Shaping a nanobody against organic hydroperoxide resistance protein

The starting design is a nanobody that sits against loops and nearby strands of organic hydroperoxide resistance protein from Pseudomonadota, using all three CDR loops and part of its framework. Every structure and binding change here is computed from modelled interfaces, not measured.

Target sequence: MEILYTAHATASGGGREDGHSKTDDGKLDVKLSTPKEMGGSGGDGTNPEQLFATGYSACFLGAMRFAAGKAKVDLPKEATVSADVGFGKRDDGEGFGLKVILTASAPGIDAETLKDVMDRAHIVCPYSHATRGNIEVELRQA

Starting nanobody: DVQLQESGGGLVQAGGSLRLSCAASGSISKVWWAGWWRQAPGKEREFVARIDNSGYTSLADSVKGRFTISIDSAENTLALQMNRLKPEDTAVYYCFAFYDGLYWGQGTQVTVSS

In silico complex, binder last:
Amino acid sequence: MEILYTAHATASGGGREDGHSKTDDGKLDVKLSTPKEMGGSGGDGTNPEQLFATGYSACFLGAMRFAAGKAKVDLPKEATVSADVGFGKRDDGEGFGLKVILTASAPGIDAETLKDVMDRAHIVCPYSHATRGNIEVELRQA
Amino acid sequence: DVQLQESGGGLVQAGGSLRLSCAASGSISKVWWAGWWRQAPGKEREFVARIDNSGYTSLADSVKGRFTISIDSAENTLALQMNRLKPEDTAVYYCFAFYDGLYWGQGTQVTVSS
């Protein structure tokens, strides 16, 4: 695989609690706090699950616009992708895993057409490729 | 299934010290993290302190410099040393531990008289 771009990020402090995560170029610079549900402070920091959800939803929306263009489907400017990223104990007992639900909204596009666009997006999206065969990723329409 | 039991609560004068202990039925060395929350009457539960498996600690701003959290692997306990106590520290203190999920103790009362 030929690499076209590399992002550089560093996490520091406690990681998931009293933590800080930032990119070398400063475009991302966030505090990290553990949710109360996981025994954390519930502070104003973000967490790895929220970061994954924001990255995946953005990446998948881009893949959807690409796939729609190839299929000559006019996605509205209002189209969105939402991601629900669940954190839980793995069934094999070897730690924790993720489960993802991606929900697309595209006003004015019929359900069958949107499904086709999403299925095509799920093939070409880098996050979808990275997760395939490893975690459950469910596609839904709003 | 993990069970946690707090001890060491009680009545103490303002400016005094108290040490809470939390005994775990599972090995405390296997936690991902453990810590303490507290709840004053009529208030929401409030984060106090957390320690992870490596010994990295995080404390609420309101207790920094006064409270210290530690794990004693030999005694299989989590401890909270509370110094320079104030009346506003009065609360029920709950230990928690994150193993394969979140587990809580039943709480121990700390009362700080002015």
């Amino acid at each position: 695989m030929e690499i076209l771009y590399t992002a550089h990020a560093t996490a520091s402090g406690g990681g998931r609690e009293d933590g800080h995560s930032k990119t070398d170029d400063g475009k991302l610079d966030v505090k990290l706090s553990t949710p109360k549900e996981m025994g954390g402070s519930g502070g104003d920091g973000t967490n790895p699950e929220q970061l994954f959800a924001t990255g995946y939803s953005a990446c998948f929306l881009g893949a959807m616009r690409f796939a729609a263009g190839k299929a000559k489907v006019d996605l509205p400017k209002e189209a969105t992708v939402s991601a629900d990223v669940g954190f839980g104990k793995r069934d094999d007992g070897e730690g924790f895993g993720l489960k993802v639900i991606l929900t697309a909204s595209a006003p004015g596009i019929d359900a069958e057409t949107l499904k086709d666009v999403m299925d095509r997006a799920h093939i070409v999206c880098p996050y979808s490729h990275a997760t395939r065969g490893n975690i459950e990723v469910e596609l839904r329409q709003a | 299934d993990v069970q946690l039991q707090e001890s060491g609560g009680g009545l103490v004068q303002a400016g005094g010290s108290l040490r809470l202990s939390c005994a775990a039925s599972g090995s405390i060395s296997k936690v991902w993290w453990a810590g303490w929350w507290r709840q004053a009457p009529g208030k929401e539960r409030e984060f106090v302190a957390r320690i992870d498996n490596s010994g990295y600690t995080s404390l609420a701003d309101s207790v920094k410099g006064r409270f210290t959290i530690s794990i004693d692997s030999a005694e299989n306990t989590l401890a909270l040393q509370m110094n320079r106590l104030k009346p506003e520290d009065t609360a029920v203190y709950y230990c928690f531990a994150f193993y394969d999920g979140l587990y809580w103790g039943q709480g121990t009362q700390v009362t700080v008289s002015s």

Numbering runs sequentially along each chain, not by an antibody scheme, and residues are the binder's unless assigned to the target. In CDR1, Trp32 rests on target Phe96, and Trp33 on target Arg16 and Met38. CDR2 faces the target's acidic Glu17 and Asp18, while CDR3 covers target Met38, Gly39, Lys89 and Phe96. Framework Trp37 meets target Lys36, and Phe47 meets target Gly40 and Ser41.

In CDR2, Arg50 touches target Glu17 and hydrogen-bonds to target Thr34. Tyr56 lies on target Gly13 and Gly14, bonding to the latter's backbone and to target Asp18. Asp52 and Ser58 make only glancing contact. What happens with asparagine in place of Arg50, tyrosine in place of Asp52, histidine in place of Tyr56 and lysine in place of Ser58?

Prediction: Modelled affinity increases, and this variant becomes the running best. Asn50 hydrogen-bonds to the target's Gly39 backbone, Tyr52 to its Glu17 and Thr34, and His56 to its Asp18, which also forms a salt bridge with binder Lys58. This polar network probably suits the acidic patch, though no single mutation can take the credit.

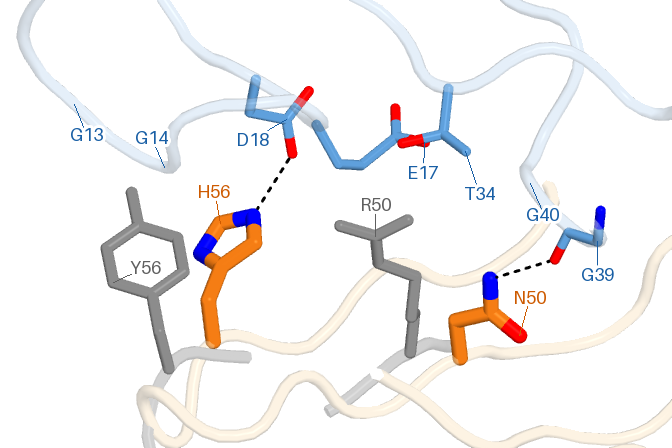
Histidine in place of Tyr56 and asparagine in place of Arg50, with old side chains gray, new ones orange, and target residues including Glu17, Asp18 and Gly39 blue. Only one of the repeated predictions is pictured each time, with dashes for its possible hydrogen bonds; a bond that most other predictions lack is treated as absent in the text.

Tyr99 in CDR3 only grazes target Phe96. Does lysine in place of Tyr99 matter?

Prediction: The mutation is predicted to strengthen binding and is kept. Lysine grazes the same residue, so the contacts do not explain the gain.

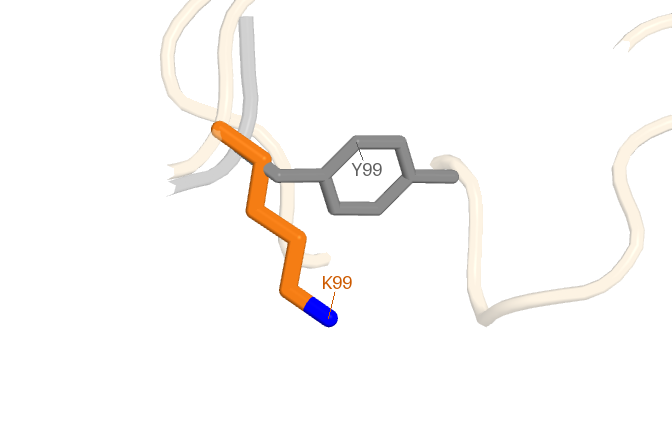
Lysine in place of Tyr99, with no target residue near enough to draw.

Phe98 nestles against target Met38, Phe87 and Phe96. How does methionine in place of Phe98 fare?

Prediction: Computed affinity decreases, so phenylalanine stays. Methionine reaches the target's Met38 and Phe96 but misses its Phe87. A flexible chain may fill this hydrophobic patch less well than a flat ring.

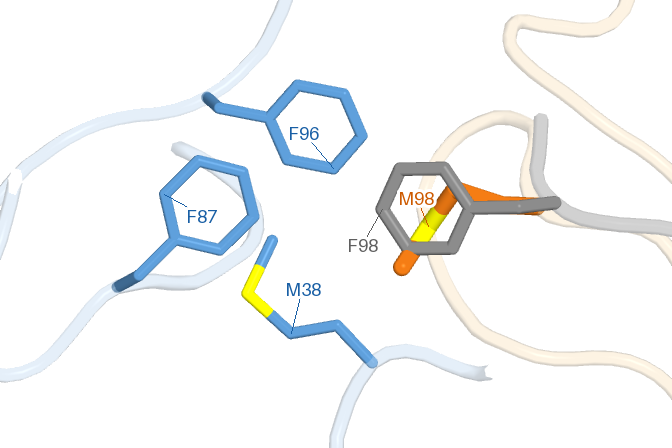
Methionine in place of Phe98, beside target Met38, Phe87 and Phe96.

The binder's own Phe96 lies against target Gly39. What follows from threonine in place of Phe96?

Prediction: Expected affinity increases, and the mutation joins the running best. Thr96 makes no lasting target contact, but Leu102 now settles against target Gly39. Removing the ring may give the neighbouring side chain and the target loop room to meet.

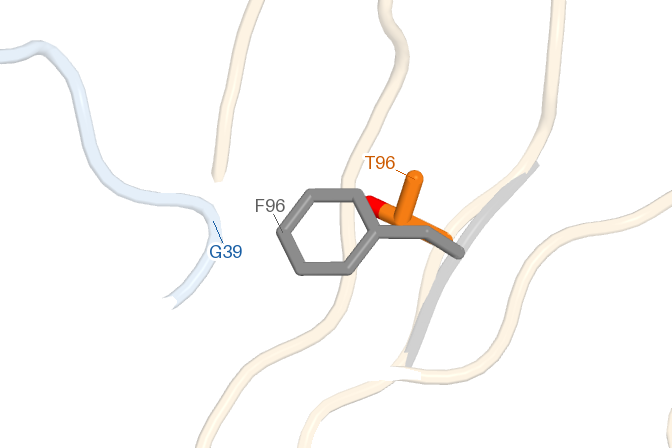
Threonine in place of binder Phe96, near target Gly39.

Leu102 now touches both target Met38 and Gly39. What does tyrosine in place of Leu102 do?

Prediction: It is predicted to weaken binding greatly, and leucine is retained. The variant cannot be placed reliably on the target, so there are no new contacts to read. The long, rigid side chain may crowd the loop.

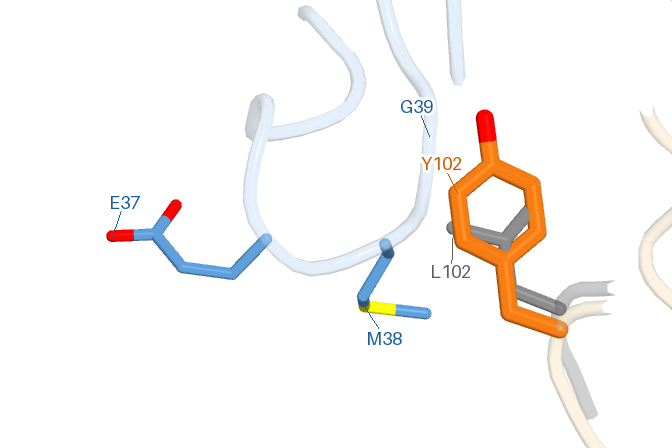
Tyrosine in place of Leu102, by target Glu37, Met38 and Gly39.

His56 contacts target Gly14, Glu17 and Asp18, hydrogen-bonding to the target's Glu17 backbone and its Asp18. How does arginine in place of His56 compare?

Prediction: Modelled affinity decreases, and histidine stays. Arginine touches only target Gly14. Trp33 also loses target Arg16, and Tyr52 loses its bond to target Thr34. Hydrogen-bond geometry seems to matter more here than positive charge.

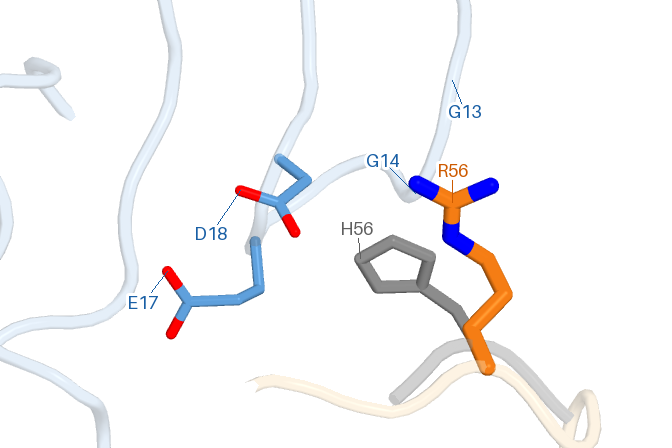
Arginine in place of His56, with target Gly14, Glu17 and Asp18.

Tyr52 bonds to target Glu17 and Thr34, Phe98 fills the hydrophobic patch, Lys99 skims its edge, and Asp100 forms a salt bridge with target Lys89. What comes of combining lysine in place of Tyr52, glutamate in place of Phe98, histidine in place of Lys99 and serine in place of Asp100?

Prediction: Computed affinity decreases sharply, and the set is discarded. No dependable binding arrangement emerges. Charge in the hydrophobic patch and lost polar partners are plausible causes, but their effects cannot be separated.

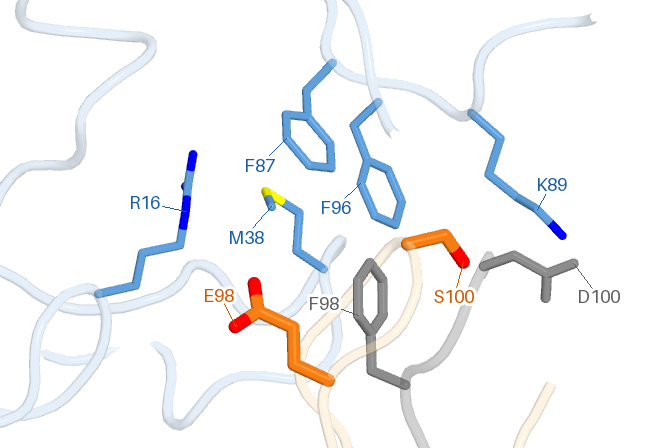
Glutamate in place of Phe98 and serine in place of Asp100, near target Met38, Phe87, Lys89 and Phe96.

Leu102 offers a nonpolar surface to target Met38 and Gly39. What about lysine in place of Leu102?

Prediction: This mutation is predicted to weaken binding severely and is not kept. The complex has no trustworthy geometry. Taken with the tyrosine result, this suggests a preference for a medium-sized, uncharged side chain.

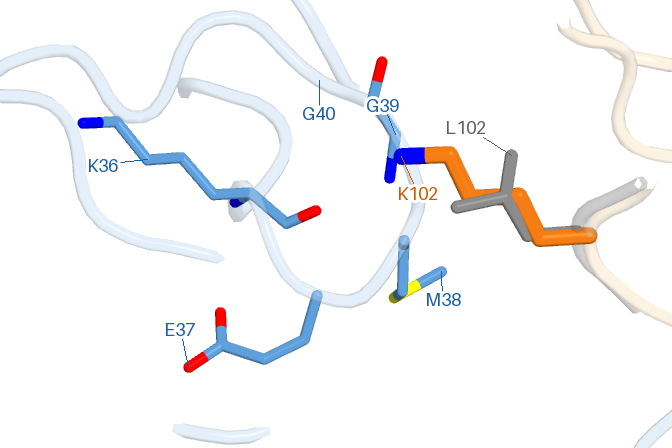
Lysine in place of Leu102, overlaid on the earlier design's pose beside target Lys36 through Gly40.

Trp33 leans on target Arg16, Thr34 and Met38, and hydrogen-bonds to that methionine's backbone. What is the effect of glutamate in place of Trp33?

Prediction: Expected affinity decreases greatly, leaving the running best unchanged. The binder's placement becomes uncertain. Glutamate normally cannot donate a side-chain hydrogen bond, and its charge may be unwelcome beside the loop's backbone oxygens.

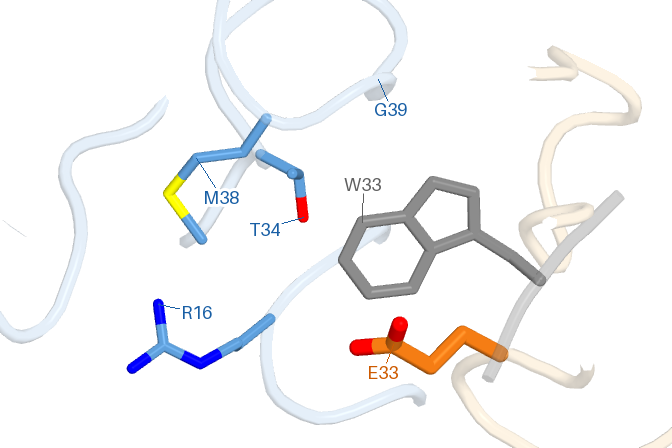
Glutamate in place of Trp33, among target Arg16, Thr34, Met38 and Gly39.

Asn50 hydrogen-bonds to the backbone of target Gly39. How does the interface respond to histidine in place of Asn50?

Prediction: Modelled affinity decreases steeply, so asparagine remains. No convincing complex is found. Histidine can form hydrogen bonds too, but its ring may be too bulky this close to the target backbone.

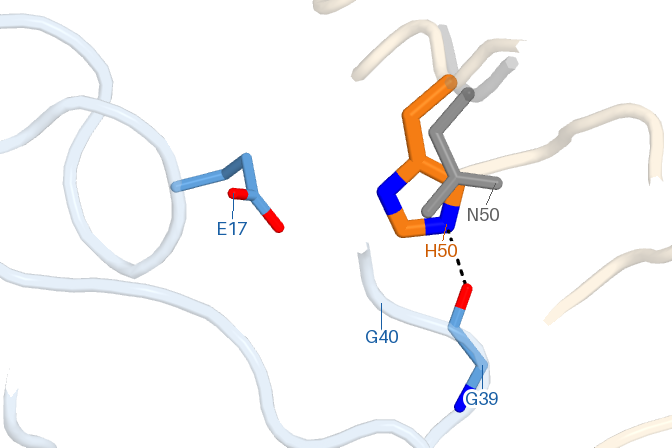
Histidine in place of Asn50, near target Glu17, Gly39 and Gly40.

The same position, now bonded to target Gly39, holds arginine in the starting design. What happens with arginine in place of Asn50?

Prediction: The reversal is predicted to weaken binding greatly and is dropped. Although the starting interface accommodates arginine, this variant has no well-defined placement. Its changed neighbours, including the larger Tyr52, may leave room only for a short side chain.

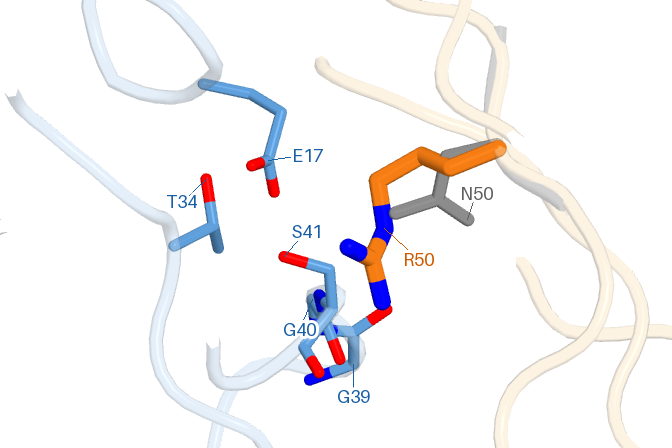
Arginine in place of Asn50, overlaid on the earlier design's pose by target Glu17, Thr34 and Gly39.

Tyr52 rests on target Glu17 and hydrogen-bonds to both it and target Thr34. What does threonine in place of Tyr52 bring?

Prediction: Computed affinity decreases by a wide margin, and tyrosine stays. Threonine has no stable target contact. Asn50 and His56 also lose their bonds to the target backbone, and His56 leaves target Gly14. A hydroxyl on so short a side chain probably cannot span the gap.

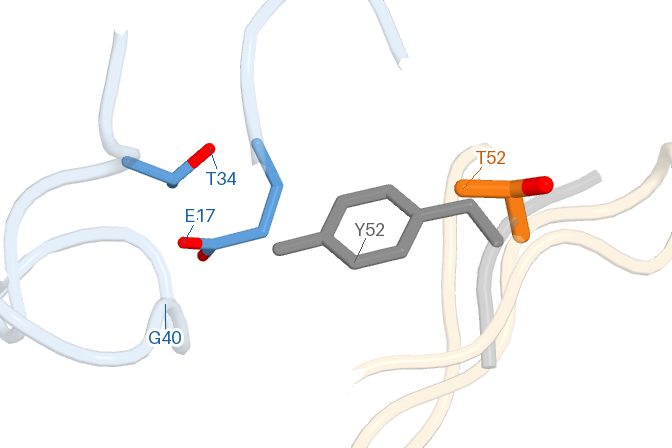
Threonine in place of Tyr52, with target Glu17, Thr34 and Gly40.

Phe98 presents its ring to target Met38, Phe87 and Phe96. Does tyrosine in place of Phe98 change anything?

Prediction: It is predicted to weaken binding and is set aside. Tyrosine keeps the same partners, and Trp32 gains contact with target Arg16 and Phe87, so contacts alone do not explain the loss. Burying an unpaired hydroxyl may be the cost.

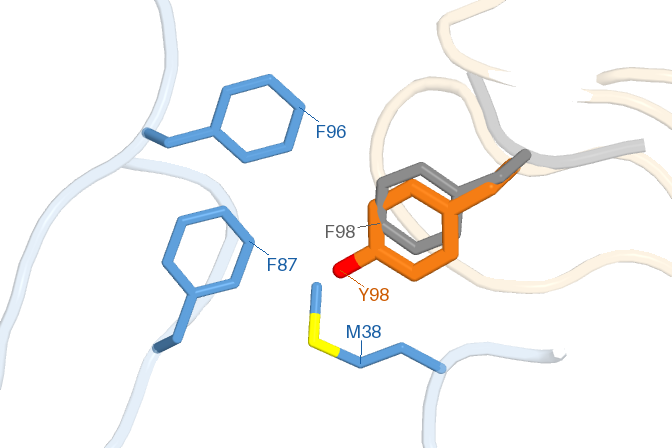
Tyrosine in place of Phe98, beside target Met38, Phe87 and Phe96.

Tyr52 links target Glu17 and Thr34. How does histidine in place of Tyr52 perform?

Prediction: Expected affinity decreases, and the running best stands. Histidine makes no persistent target contact, and Asn50 loses its bond to target Gly39. The smaller ring appears to lack tyrosine's reach.

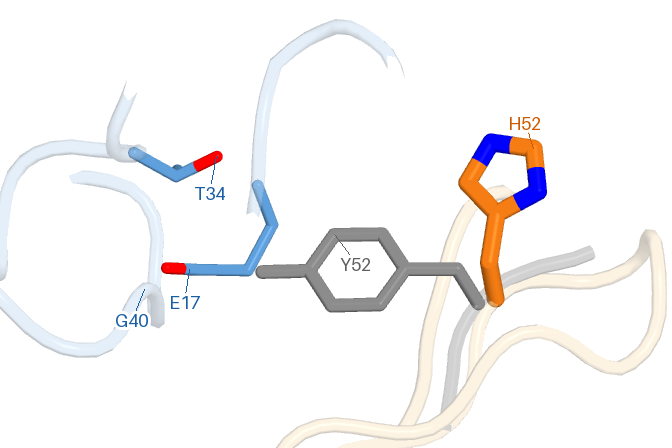
Histidine in place of Tyr52, near target Glu17, Thr34 and Gly40.

Trp33 and Phe98 both touch target Met38, while Tyr52 and His56 engage the acidic patch. What results from histidine in place of Trp33, asparagine in place of Tyr52, tyrosine in place of His56 and tyrosine in place of Phe98?

Prediction: Together they are predicted to weaken binding drastically, and none is kept. The model gives no reliable arrangement. Tyr98 is unfavourable alone, as are the shorter residues tested singly at position 52, but the blame here cannot be divided.

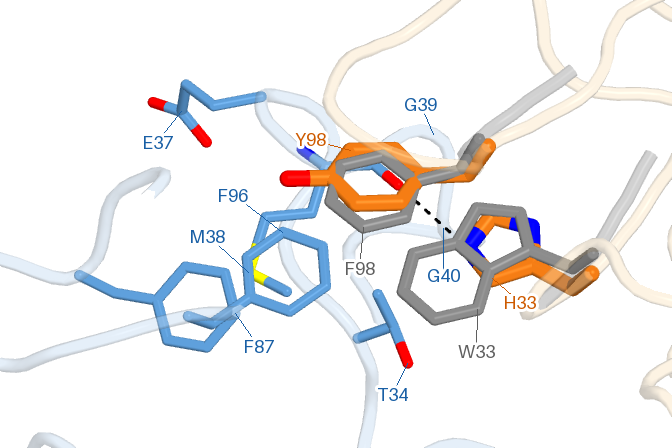
Histidine in place of Trp33 and tyrosine in place of Phe98, around target Thr34, Met38, Phe87 and Phe96.

Trp33 still covers target Arg16, Thr34 and Met38 and bonds to the loop's backbone. What happens with asparagine in place of Trp33?

Prediction: Modelled affinity increases, making this the running best. Asn33 preserves the bond to the target's Met38 backbone and touches its Gly39. Trp32 leaves target Phe96 for target Arg16, Thr34 and Met38, while Trp37 loses target Gly39 and His56 loses target Gly14. Unlike glutamate, the neutral amide can donate a hydrogen bond, and its small size apparently lets Trp32 take over the packing.

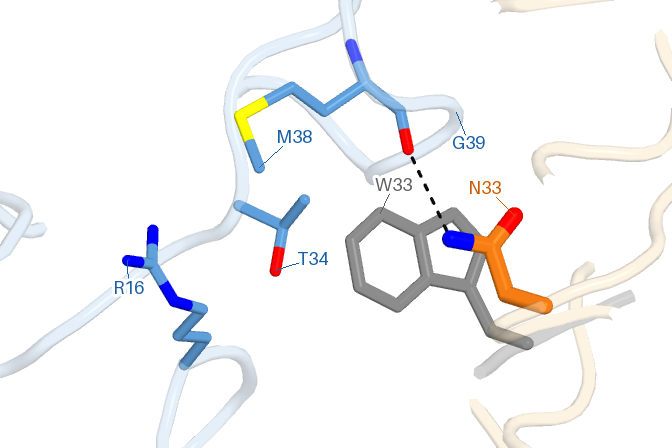
Asparagine in place of Trp33, among target Arg16, Thr34, Met38 and Gly39.

Tyr52 bonds to target Glu17 and Thr34, Lys58 pairs with target Asp18, Asp100 pairs with target Lys89, and Leu102 touches target Gly39. What about phenylalanine in place of Tyr52, tyrosine in place of Lys58, serine in place of Asp100 and valine in place of Leu102?

Prediction: Computed affinity decreases greatly, and the variant is dropped. Phe52 and Tyr58 keep their predecessors' neighbours, Val102 shifts to target Met38, and nearby contacts rearrange. Both salt bridges and the hydrogen bonds from position 52 disappear. Packing probably cannot replace them, though no mutation is isolated.

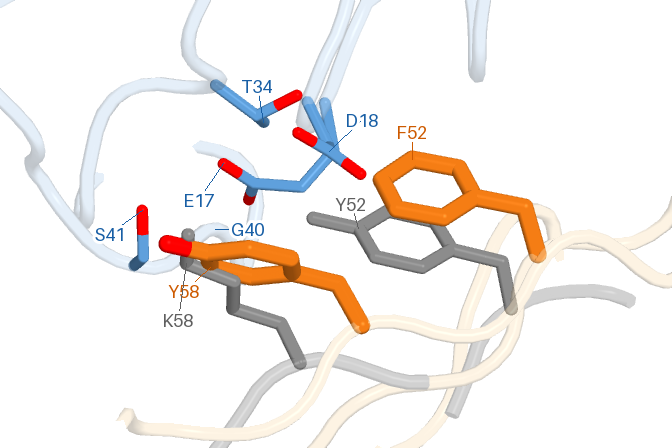
Tyrosine in place of Lys58 and phenylalanine in place of Tyr52, by target Glu17, Asp18, Thr34 and Ser41.

The best design overall carries Asn33, Asn50, Tyr52, His56, Lys58, Thr96 and Lys99. Its predicted affinity is far higher than the starting design's, and its interface is modelled with moderate confidence.

Final nanobody: DVQLQESGGGLVQAGGSLRLSCAASGSISKVWNAGWWRQAPGKEREFVANIYNSGHTKLADSVKGRFTISIDSAENTLALQMNRLKPEDTAVYYCTAFKDGLYWGQGTQVTVSS

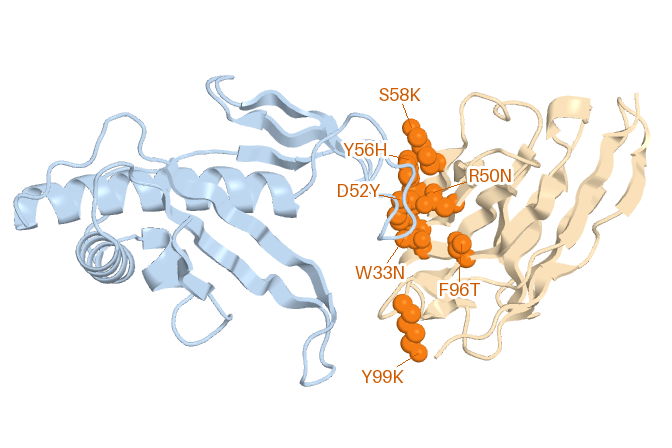
The whole final complex, with the target pale blue, the binder pale orange and side chains that differ from the start as orange spheres.

The predictions favour a binder that meets three neighbouring surfaces. Along the backbone of target Met38 and Gly39, they favour small, neutral hydrogen-bonding side chains, Asn33 and Asn50, with Trp32, Trp37, Phe47 and Leu102 packed around the loop and a compact Thr96 nearby. At the target's acidic Glu17 and Asp18, they favour the reach and hydroxyl of Tyr52, the hydrogen bonding of His56 and a positive partner in Lys58. On the hydrophobic patch around target Met38 and Phe96, they favour the plain ring of Phe98, with Asp100 pairing with target Lys89 alongside. Neither salt bridge is tested alone, and the benefit of Lys99 remains unexplained.

The predictions argue against negative charge at binder position 33, larger residues at 50, shorter ones at 52, arginine at 56, a flexible or more polar side chain at 98, and bulk or charge at 102.